Biochemist: What is the starting design, and how does it sit on its target, a prophage protein from Eubacteriales?

The target sequence is: MSFLINGVAVTAPKTFQVDLVDLDSDTTQRNAAGVLMRDRLRQMRKLQCEWGPLTTVEISTILHAVDPTSMPVTYPDPYAGSDQTRTFYAGDRTAPAFNFNSGQWLGLKFDLIEI

The starting minibinder, 77 residues long, is: SKNKLIYIFVEAAEVLEEGAGKLSKKEVKRFVEEFNKALEEGDKEKIESLIKALIKKVDGADKKKLKKALKSLKKMS

Folding the sequences together gives this model.
């Protein structure tokens, strides 16, 4: 699995899901024959990313990679049938917890939303 | 936002893991516990207070790193 955020190979997510989101215009309506006329503006990707335990270096790498307003992300795309590189922004990160004894962070999760 | 608080805590954790400055193991554990709670609650004021307290306990590059982080945090509010 090839997963690059802003060109950086980050620790693989524990859970990774690719959503295909249709963006339709608000002018969807039926024509005179009663046929639904769907005016699709574009299809967008949403990547749901959740990590397992991370060291401080690993979580720092991820957080710095998504710190820009937007960035290229290379990911396996089941809808395209191949790895894709597209431009995303990161949504709100969940608040992870740090365990000093183990040196591990738990609970980092955020979405990547295509621009 | 809460995103910046996460960045601040990660930087503080780097400093705490290095065993920097005048910190005992007991002090490190207390800082970590208070940072975890403050982040979970989204308590920006508590995070600022914890960073300020940590700055007083460290020197050199660690102190500069934390001061830069604190300045960044204040600009976001």
């Amino acid at each position: 699995m090839s997963f690059l955020i802003n060109g950086v190979a980050v620790t693989a997510p524990k859970t990774f899901q690719v959503d295909l989101v249709d963006l339709d215009s608000d002018t969807t309506q039926r024509n005179a024959a009663g046929v639904l006329m769907r005016d699709r503006l574009r299809q967008m990707r949403k990547l749901q990313c959740e990590w397992g335990p991370l060291t401080t270096v690993e979580i720092s790498t991820i957080l710095h990679a998504v710190d820009p307003t937007s960035m290229p992300v290379t990911y396996p795309d089941p809808y395209a049938g191949s790895d894709q590189t597209r431009t995303f922004y990161a949504g709100d990160r969940t608040a992870p917890a740090f365990n000093f004894n183990s040196g591990q962070w738990l609970g980092l999760k955020f979405d990547l939303i295509e621009i | 936002s809460k995103n910046k608080l996460i960045y601040i805590f990660v930087e503080a954790a780097e400093v705490l893991e290095e065993g920097a400055g005048k910190l005992s193991k007991k002090e490190v554990k207390r800082f970590v516990e208070e940072f975890n709670k403050a982040l979970e609650e989204g308590d920006k004021e508590k995070i600022e207070s914890l960073i300020k307290a940590l700055i007083k306990k460290v020197d050199g590059a660690d102190k500069k790193k934390l001061k830069k982080a604190l300045k960044s945090l204040k600009k976001m509010s």

Structural biologist: Every structure and binding outcome here is computed, not measured. The binder lays its first two helices against the target. On helix 1, I6, F9, V10 and A13 cover a largely hydrophobic patch that includes the target's I59, L63, P96, F98 and W105. The binder's N3 and Y7 make hydrogen bonds at one end, and its E14 and E17 meet target T56 at the other. On helix 2, V28, V32, N36 and L39 follow the target stretch from A95 to F100.

Biochemist: The first step edits the binder from E to L at position 14, V to L at 28 and N to I at 36. What happens?

Structural biologist: A large predicted loss, with no reliable placement of the binder and so no new contacts to read. Binder N36 originally hydrogen-bonds to the backbone of target F98, which an isoleucine side chain cannot do. That may contribute, but so may the edits facing target T56 and F100.

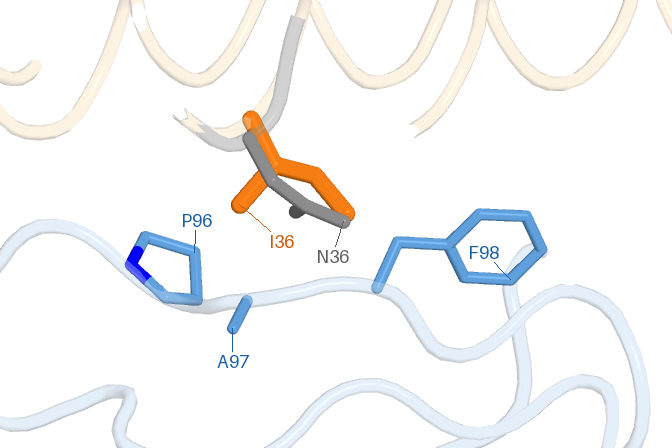
N to I at binder position 36 near target P96, A97 and F98, overlaid on the earlier pose, with the old side chain gray, the new one orange and the target blue. Each close-up shows one of several predicted models, with close polar atoms joined by dashes; only those that persist from model to model count as bonds in the text.

Biochemist: What about E to I at position 14, E to Q at 17 and L to W at 39?

Structural biologist: The predicted loss against the start is large, and the pose is uncertain. Two acidic side chains beside target T56 disappear, while a bulky ring replaces the leucine resting on target A95. Either altered polarity or crowding could be responsible.

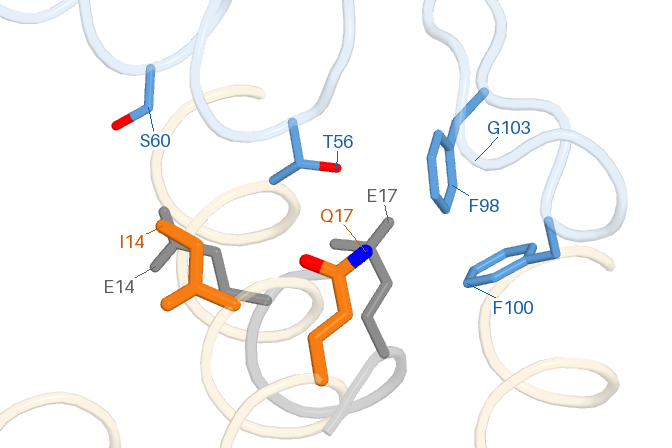
E to Q at binder position 17 and E to I at 14, with target T56, S60 and F98.

Biochemist: And K to W at position 2, I to S at 6 and V to Y at 32?

Structural biologist: That brings a large predicted loss, without a dependable pose. Binder I6 nestles among target L63, R93, A95 and P96, and small, polar serine probably covers them poorly. Tyrosine may also be too big where valine meets target F98 and F100. Binder K2 only grazes the target to begin with.

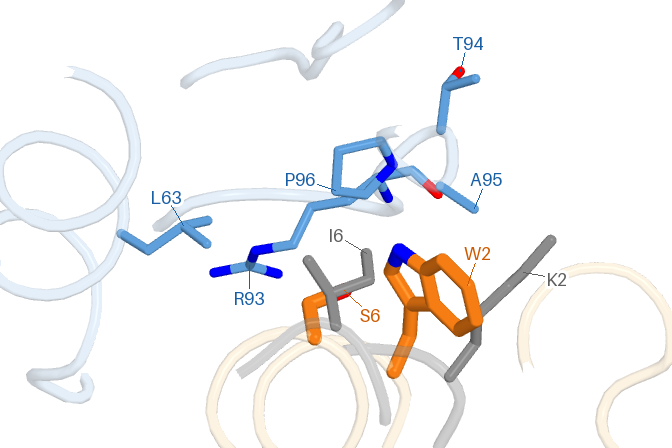
I to S at binder position 6 and K to W at 2, with target L63, R93, A95 and P96.

Biochemist: How does the design fare with N to H at position 3, I to V at 6 and E to D at 17?

Structural biologist: It takes a large predicted loss and has no clear placement. Valine and aspartate are each one carbon shorter than what they replace, so they may fall short of target L63 and T56, respectively. Histidine may not reproduce the asparagine's hydrogen bond to the backbone of target R93.

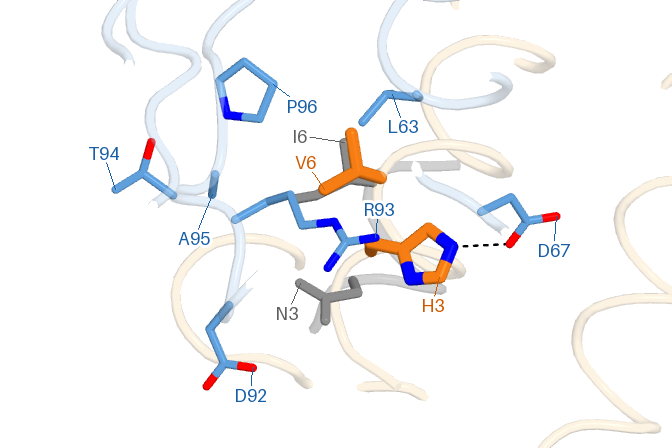
I to V at binder position 6 and N to H at 3, with target L63, D92, R93 and P96.

Biochemist: Next come I to N at position 6, Y to Q at 7 and N to K at 36.

Structural biologist: Again a large predicted loss, with the new contacts unresolved. Binder I6 and Y7 both lie against target L63, and polar amides are plausibly poor partners for that leucine. Lysine also replaces the short amide that bonds to the backbone of target F98.

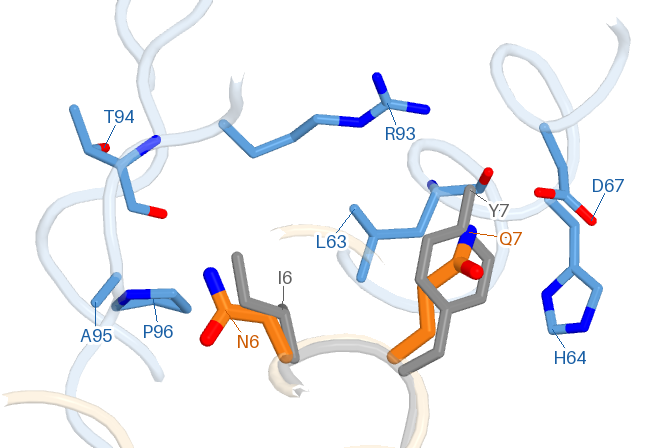
Y to Q at binder position 7 and I to N at 6, overlaid on the earlier pose beside target L63, D67 and R93.

Biochemist: What if Y to Q at position 7 comes with L to P at 39?

Structural biologist: The pair gives a large predicted loss and no trustworthy pose. Glutamine lacks the ring that leans on target L63 and D67, and proline may distort helix 2 opposite target A95. The start remains the best design so far.

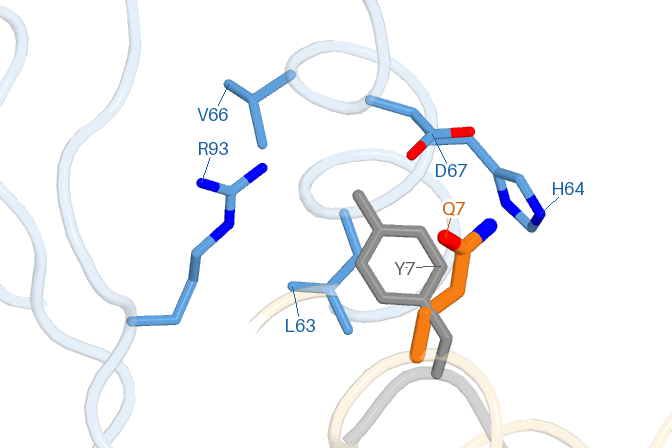
Y to Q at binder position 7, with target L63, H64, D67 and R93.

Biochemist: And E to D at position 14 with L to F at 39?

Structural biologist: A large predicted loss, although charge and hydrophobic character are preserved. No pose is well supported, and the old contacts with target T56 and A95 do not readily explain so big an effect. Aspartate's weaker tendency to form helices is one possibility.

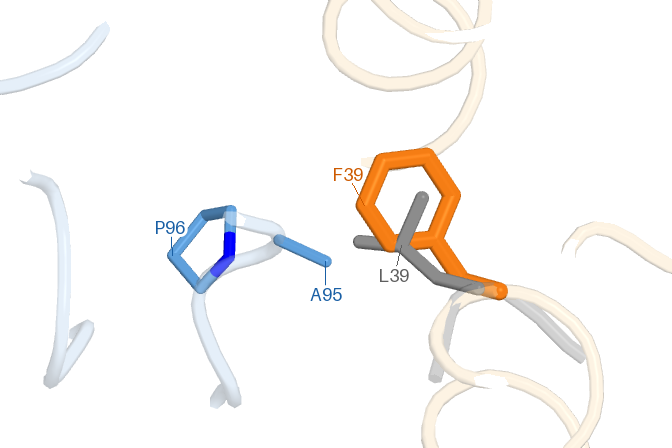
L to F at binder position 39, with target A95 and P96.

Biochemist: What comes of K to R at position 4, I to L at 6 and S to Q at 77?

Structural biologist: A predicted gain, and all three edits carry forward into the best design so far. Binder K4 has no stable target contact, whereas R4 forms a salt bridge with target D67. Leucine at 6 keeps the contacts with target L63, R93 and P96 but not A95, and binder N3 stops packing against target R93. Position 77, at the binder's tail, makes no lasting contact either way. The salt bridge is an appealing explanation, but this step does not isolate it.

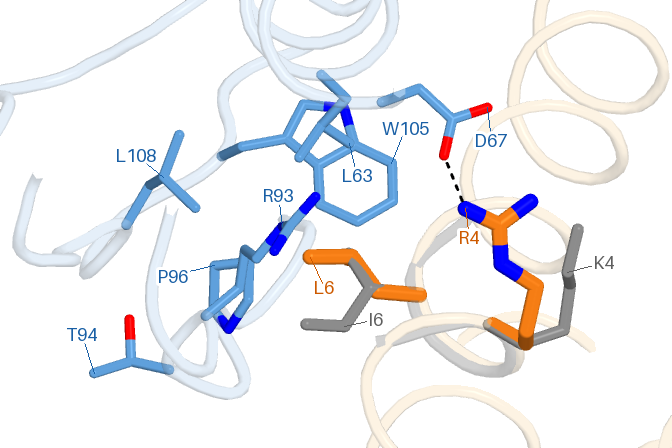
I to L at binder position 6 and K to R at 4, with target L63, D67, R93 and P96.

Biochemist: From there, what about A to L at position 13, E to P at 17 and V to A at 32?

Structural biologist: The result is a large predicted loss, with no settled pose. Binder A13 sits against target F98 and W105, where leucine may not fit. Proline removes the side chain that hydrogen-bonds to target T56 and may bend helix 1, while alanine offers less surface to target F98 and F100.

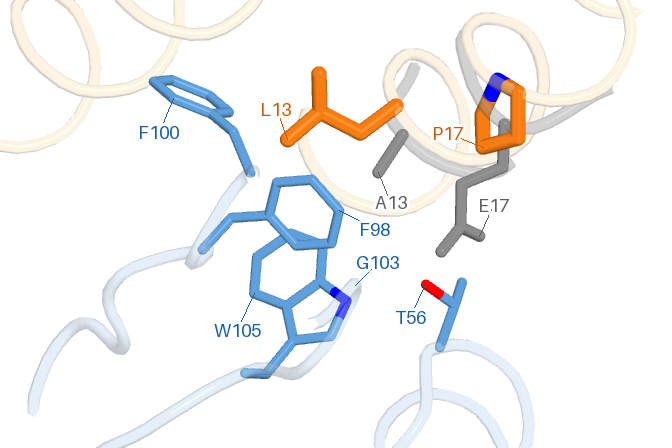
A to L at binder position 13 and E to P at 17, with target T56, F98 and W105.

Biochemist: Suppose the edits are K to L at position 2, V to I at 10 and N to W at 36.

Structural biologist: They produce a large predicted loss and an uncertain placement. Binder V10 fits among target I59, S60 and W105, perhaps with little room to spare. Tryptophan at 36 probably sacrifices the hydrogen bond to target F98's backbone. The share due to position 2 is unknown.

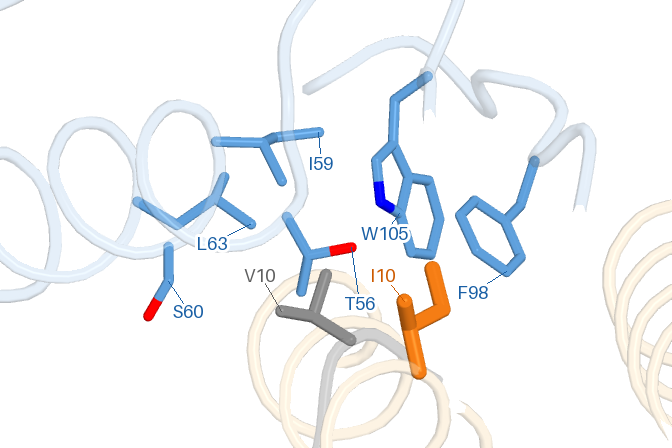
V to I at binder position 10, overlaid on the earlier pose beside target I59, S60 and W105.

Biochemist: How about N to R at position 3, L to K at 16 and L to R at 39?

Structural biologist: Here too the predicted loss is large and the pose unreliable. In the best design so far, binder N3 hydrogen-bonds to target D92 and the backbone of R93, and arginine may be too long for that arrangement. The other edits put charges near the target's nonpolar F100 and A95.

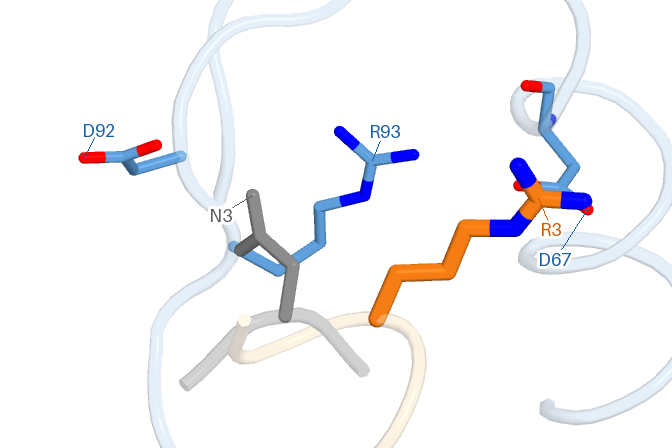
N to R at binder position 3, overlaid on the earlier pose beside target D67, D92 and R93.

Biochemist: What follows from F to V at position 9, A to R at 13 and E to Q at 17?

Structural biologist: A large predicted loss, leaving no credible pose. All three original residues touch target F98, and binder F9 and A13 also meet target W105. Shrinking the phenylalanine and adding a long, charged arginine likely disrupts packing on those aromatic rings.

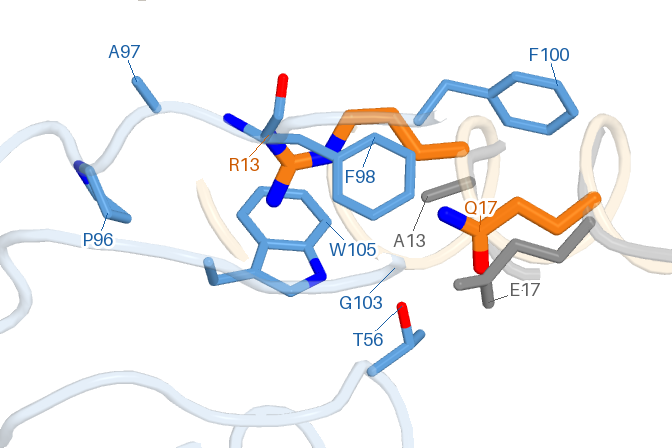
A to R at binder position 13 and E to Q at 17, overlaid on the earlier pose beside target T56, F98 and W105.

Biochemist: And L to M at position 6 with V to A at 10?

Structural biologist: This step shows a large predicted loss, and its contacts cannot be assigned. Both positions stay nonpolar, which suggests that shape matters too. Alanine may leave a gap by target I59 and W105, and flexible methionine may sit less snugly against target L63 and P96.

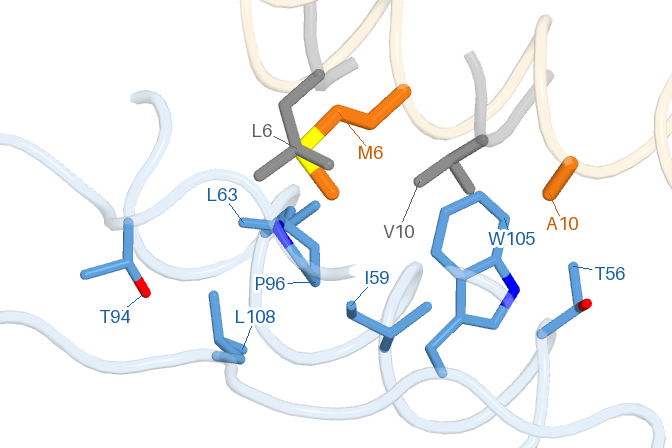
L to M at binder position 6 and V to A at 10, with target I59, L63, P96 and W105.

Biochemist: Then L to I at position 6, Y to W at 7 and L to H at 39?

Structural biologist: A large predicted loss, this time with a readable pose. Isoleucine keeps leucine's partners. Binder Y7 lies against target L63 and D67 and hydrogen-bonds to R93 and the L63 backbone, but tryptophan trades all that for contact with target H64. Binder N3 also loses its hydrogen bonds, though it packs against target R93 again. Histidine at 39 adds packing and a backbone hydrogen bond at target P96, apparently too little to compensate.

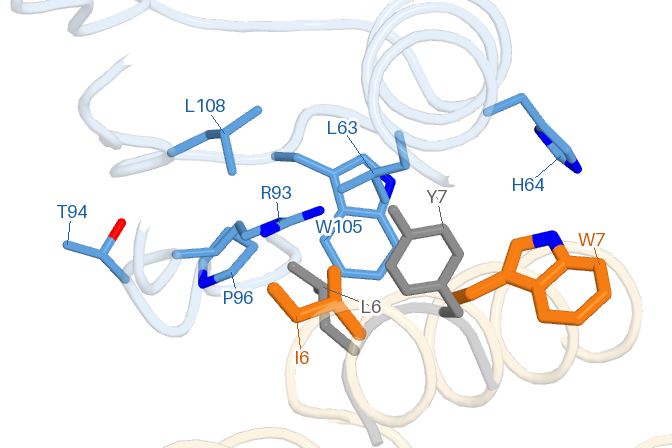
L to I at binder position 6 and Y to W at 7, with target L63, H64, R93 and P96.

Biochemist: What do F to K at position 9 and L to P at 16 do?

Structural biologist: They cause a large predicted loss, with no convincing placement. Lysine puts a charge where a ring meets target F98 and W105. Binder L16 only brushes target F100, but proline there could disrupt helix 1.

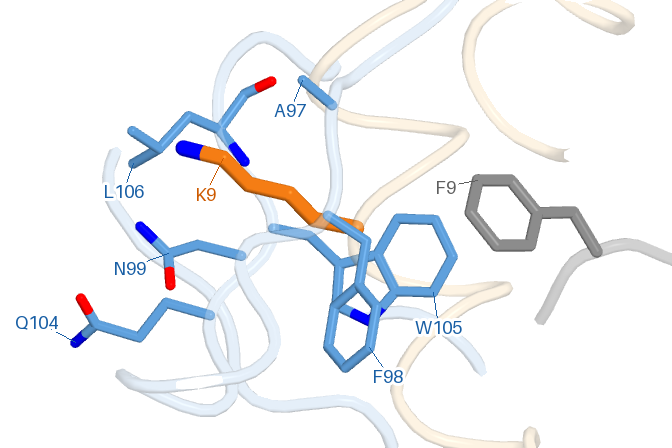
F to K at binder position 9, overlaid on the earlier pose beside target F98 and W105.

Biochemist: And F to L at position 9, E to P at 14 and V to A at 28?

Structural biologist: Another large predicted loss. Leucine still reaches target W105 but loses F98, while proline and alanine keep the contacts with target T56 and F100. The missing aromatic contact is a plausible cause, as is strain from proline within the helix.

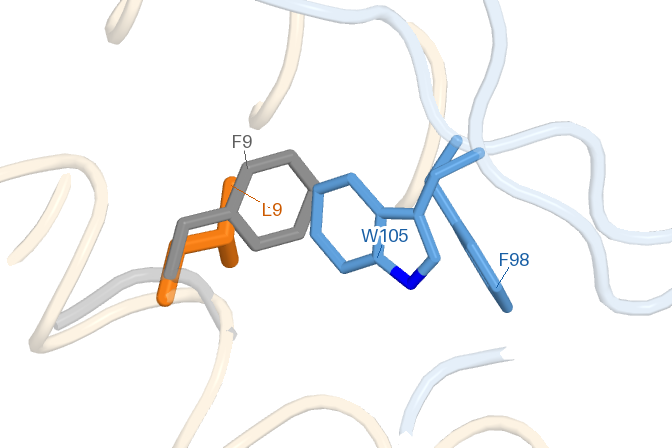
F to L at binder position 9, with target F98 and W105.

Biochemist: What about A to V at position 12 and K to E at 67?

Structural biologist: These give a predicted gain, and both are kept. Neither position, on binder helices 1 and 4 respectively, touches the target consistently before or after, and binder V32 even loses its contact with target F100. The contacts do not explain the gain. Internal packing or overall charge might.

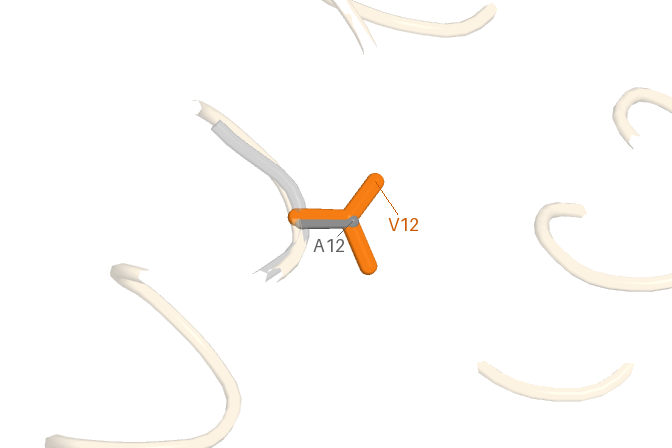
A to V at binder position 12, with no target residue close enough to be drawn.

Biochemist: Which design is best overall?

Structural biologist: That one, a predicted gain over the start with a confidently modelled interface. It carries K to R at position 4, I to L at 6, A to V at 12, K to E at 67 and S to Q at 77.

Its sequence is: SKNRLLYIFVEVAEVLEEGAGKLSKKEVKRFVEEFNKALEEGDKEKIESLIKALIKKVDGADKKKLEKALKSLKKMQ

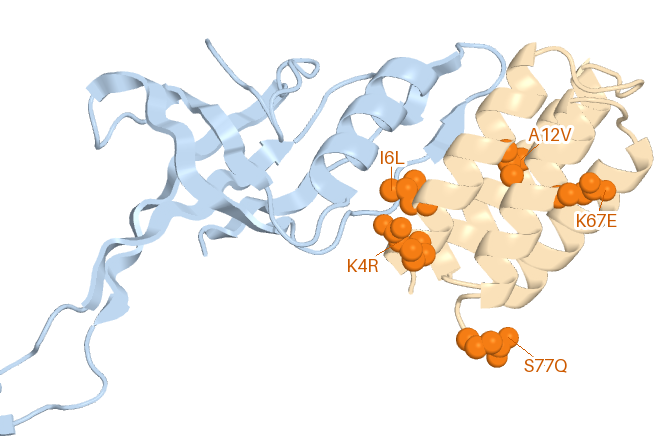
The whole final complex, with the target pale blue, the binder pale orange and side chains that differ from the start as orange spheres.

Biochemist: So what does this target want from a binder?

Structural biologist: The predictions favor a closely fitted hydrophobic face on helix 1: leucine or isoleucine at 6 against target L63 and P96, valine at 10 by target I59 and W105, and phenylalanine at 9 with a small alanine at 13 against target F98 and W105. Helix 2 supports this with aliphatic side chains at 28, 32 and 39.

Around that face, they favor polar partners: binder N3 for target D92 and R93, binder R4 for target D67 despite the like charge of R93 nearby, binder Y7 for target L63 and R93, glutamates at 14 and 17 by target T56, and binder N36 for the backbone of target F98.

They disfavor combinations that put proline in the contacting helices, add polar or charged groups to the hydrophobic face, or resize its side chains. Because every step combines edits, each preference at a single position remains an inference.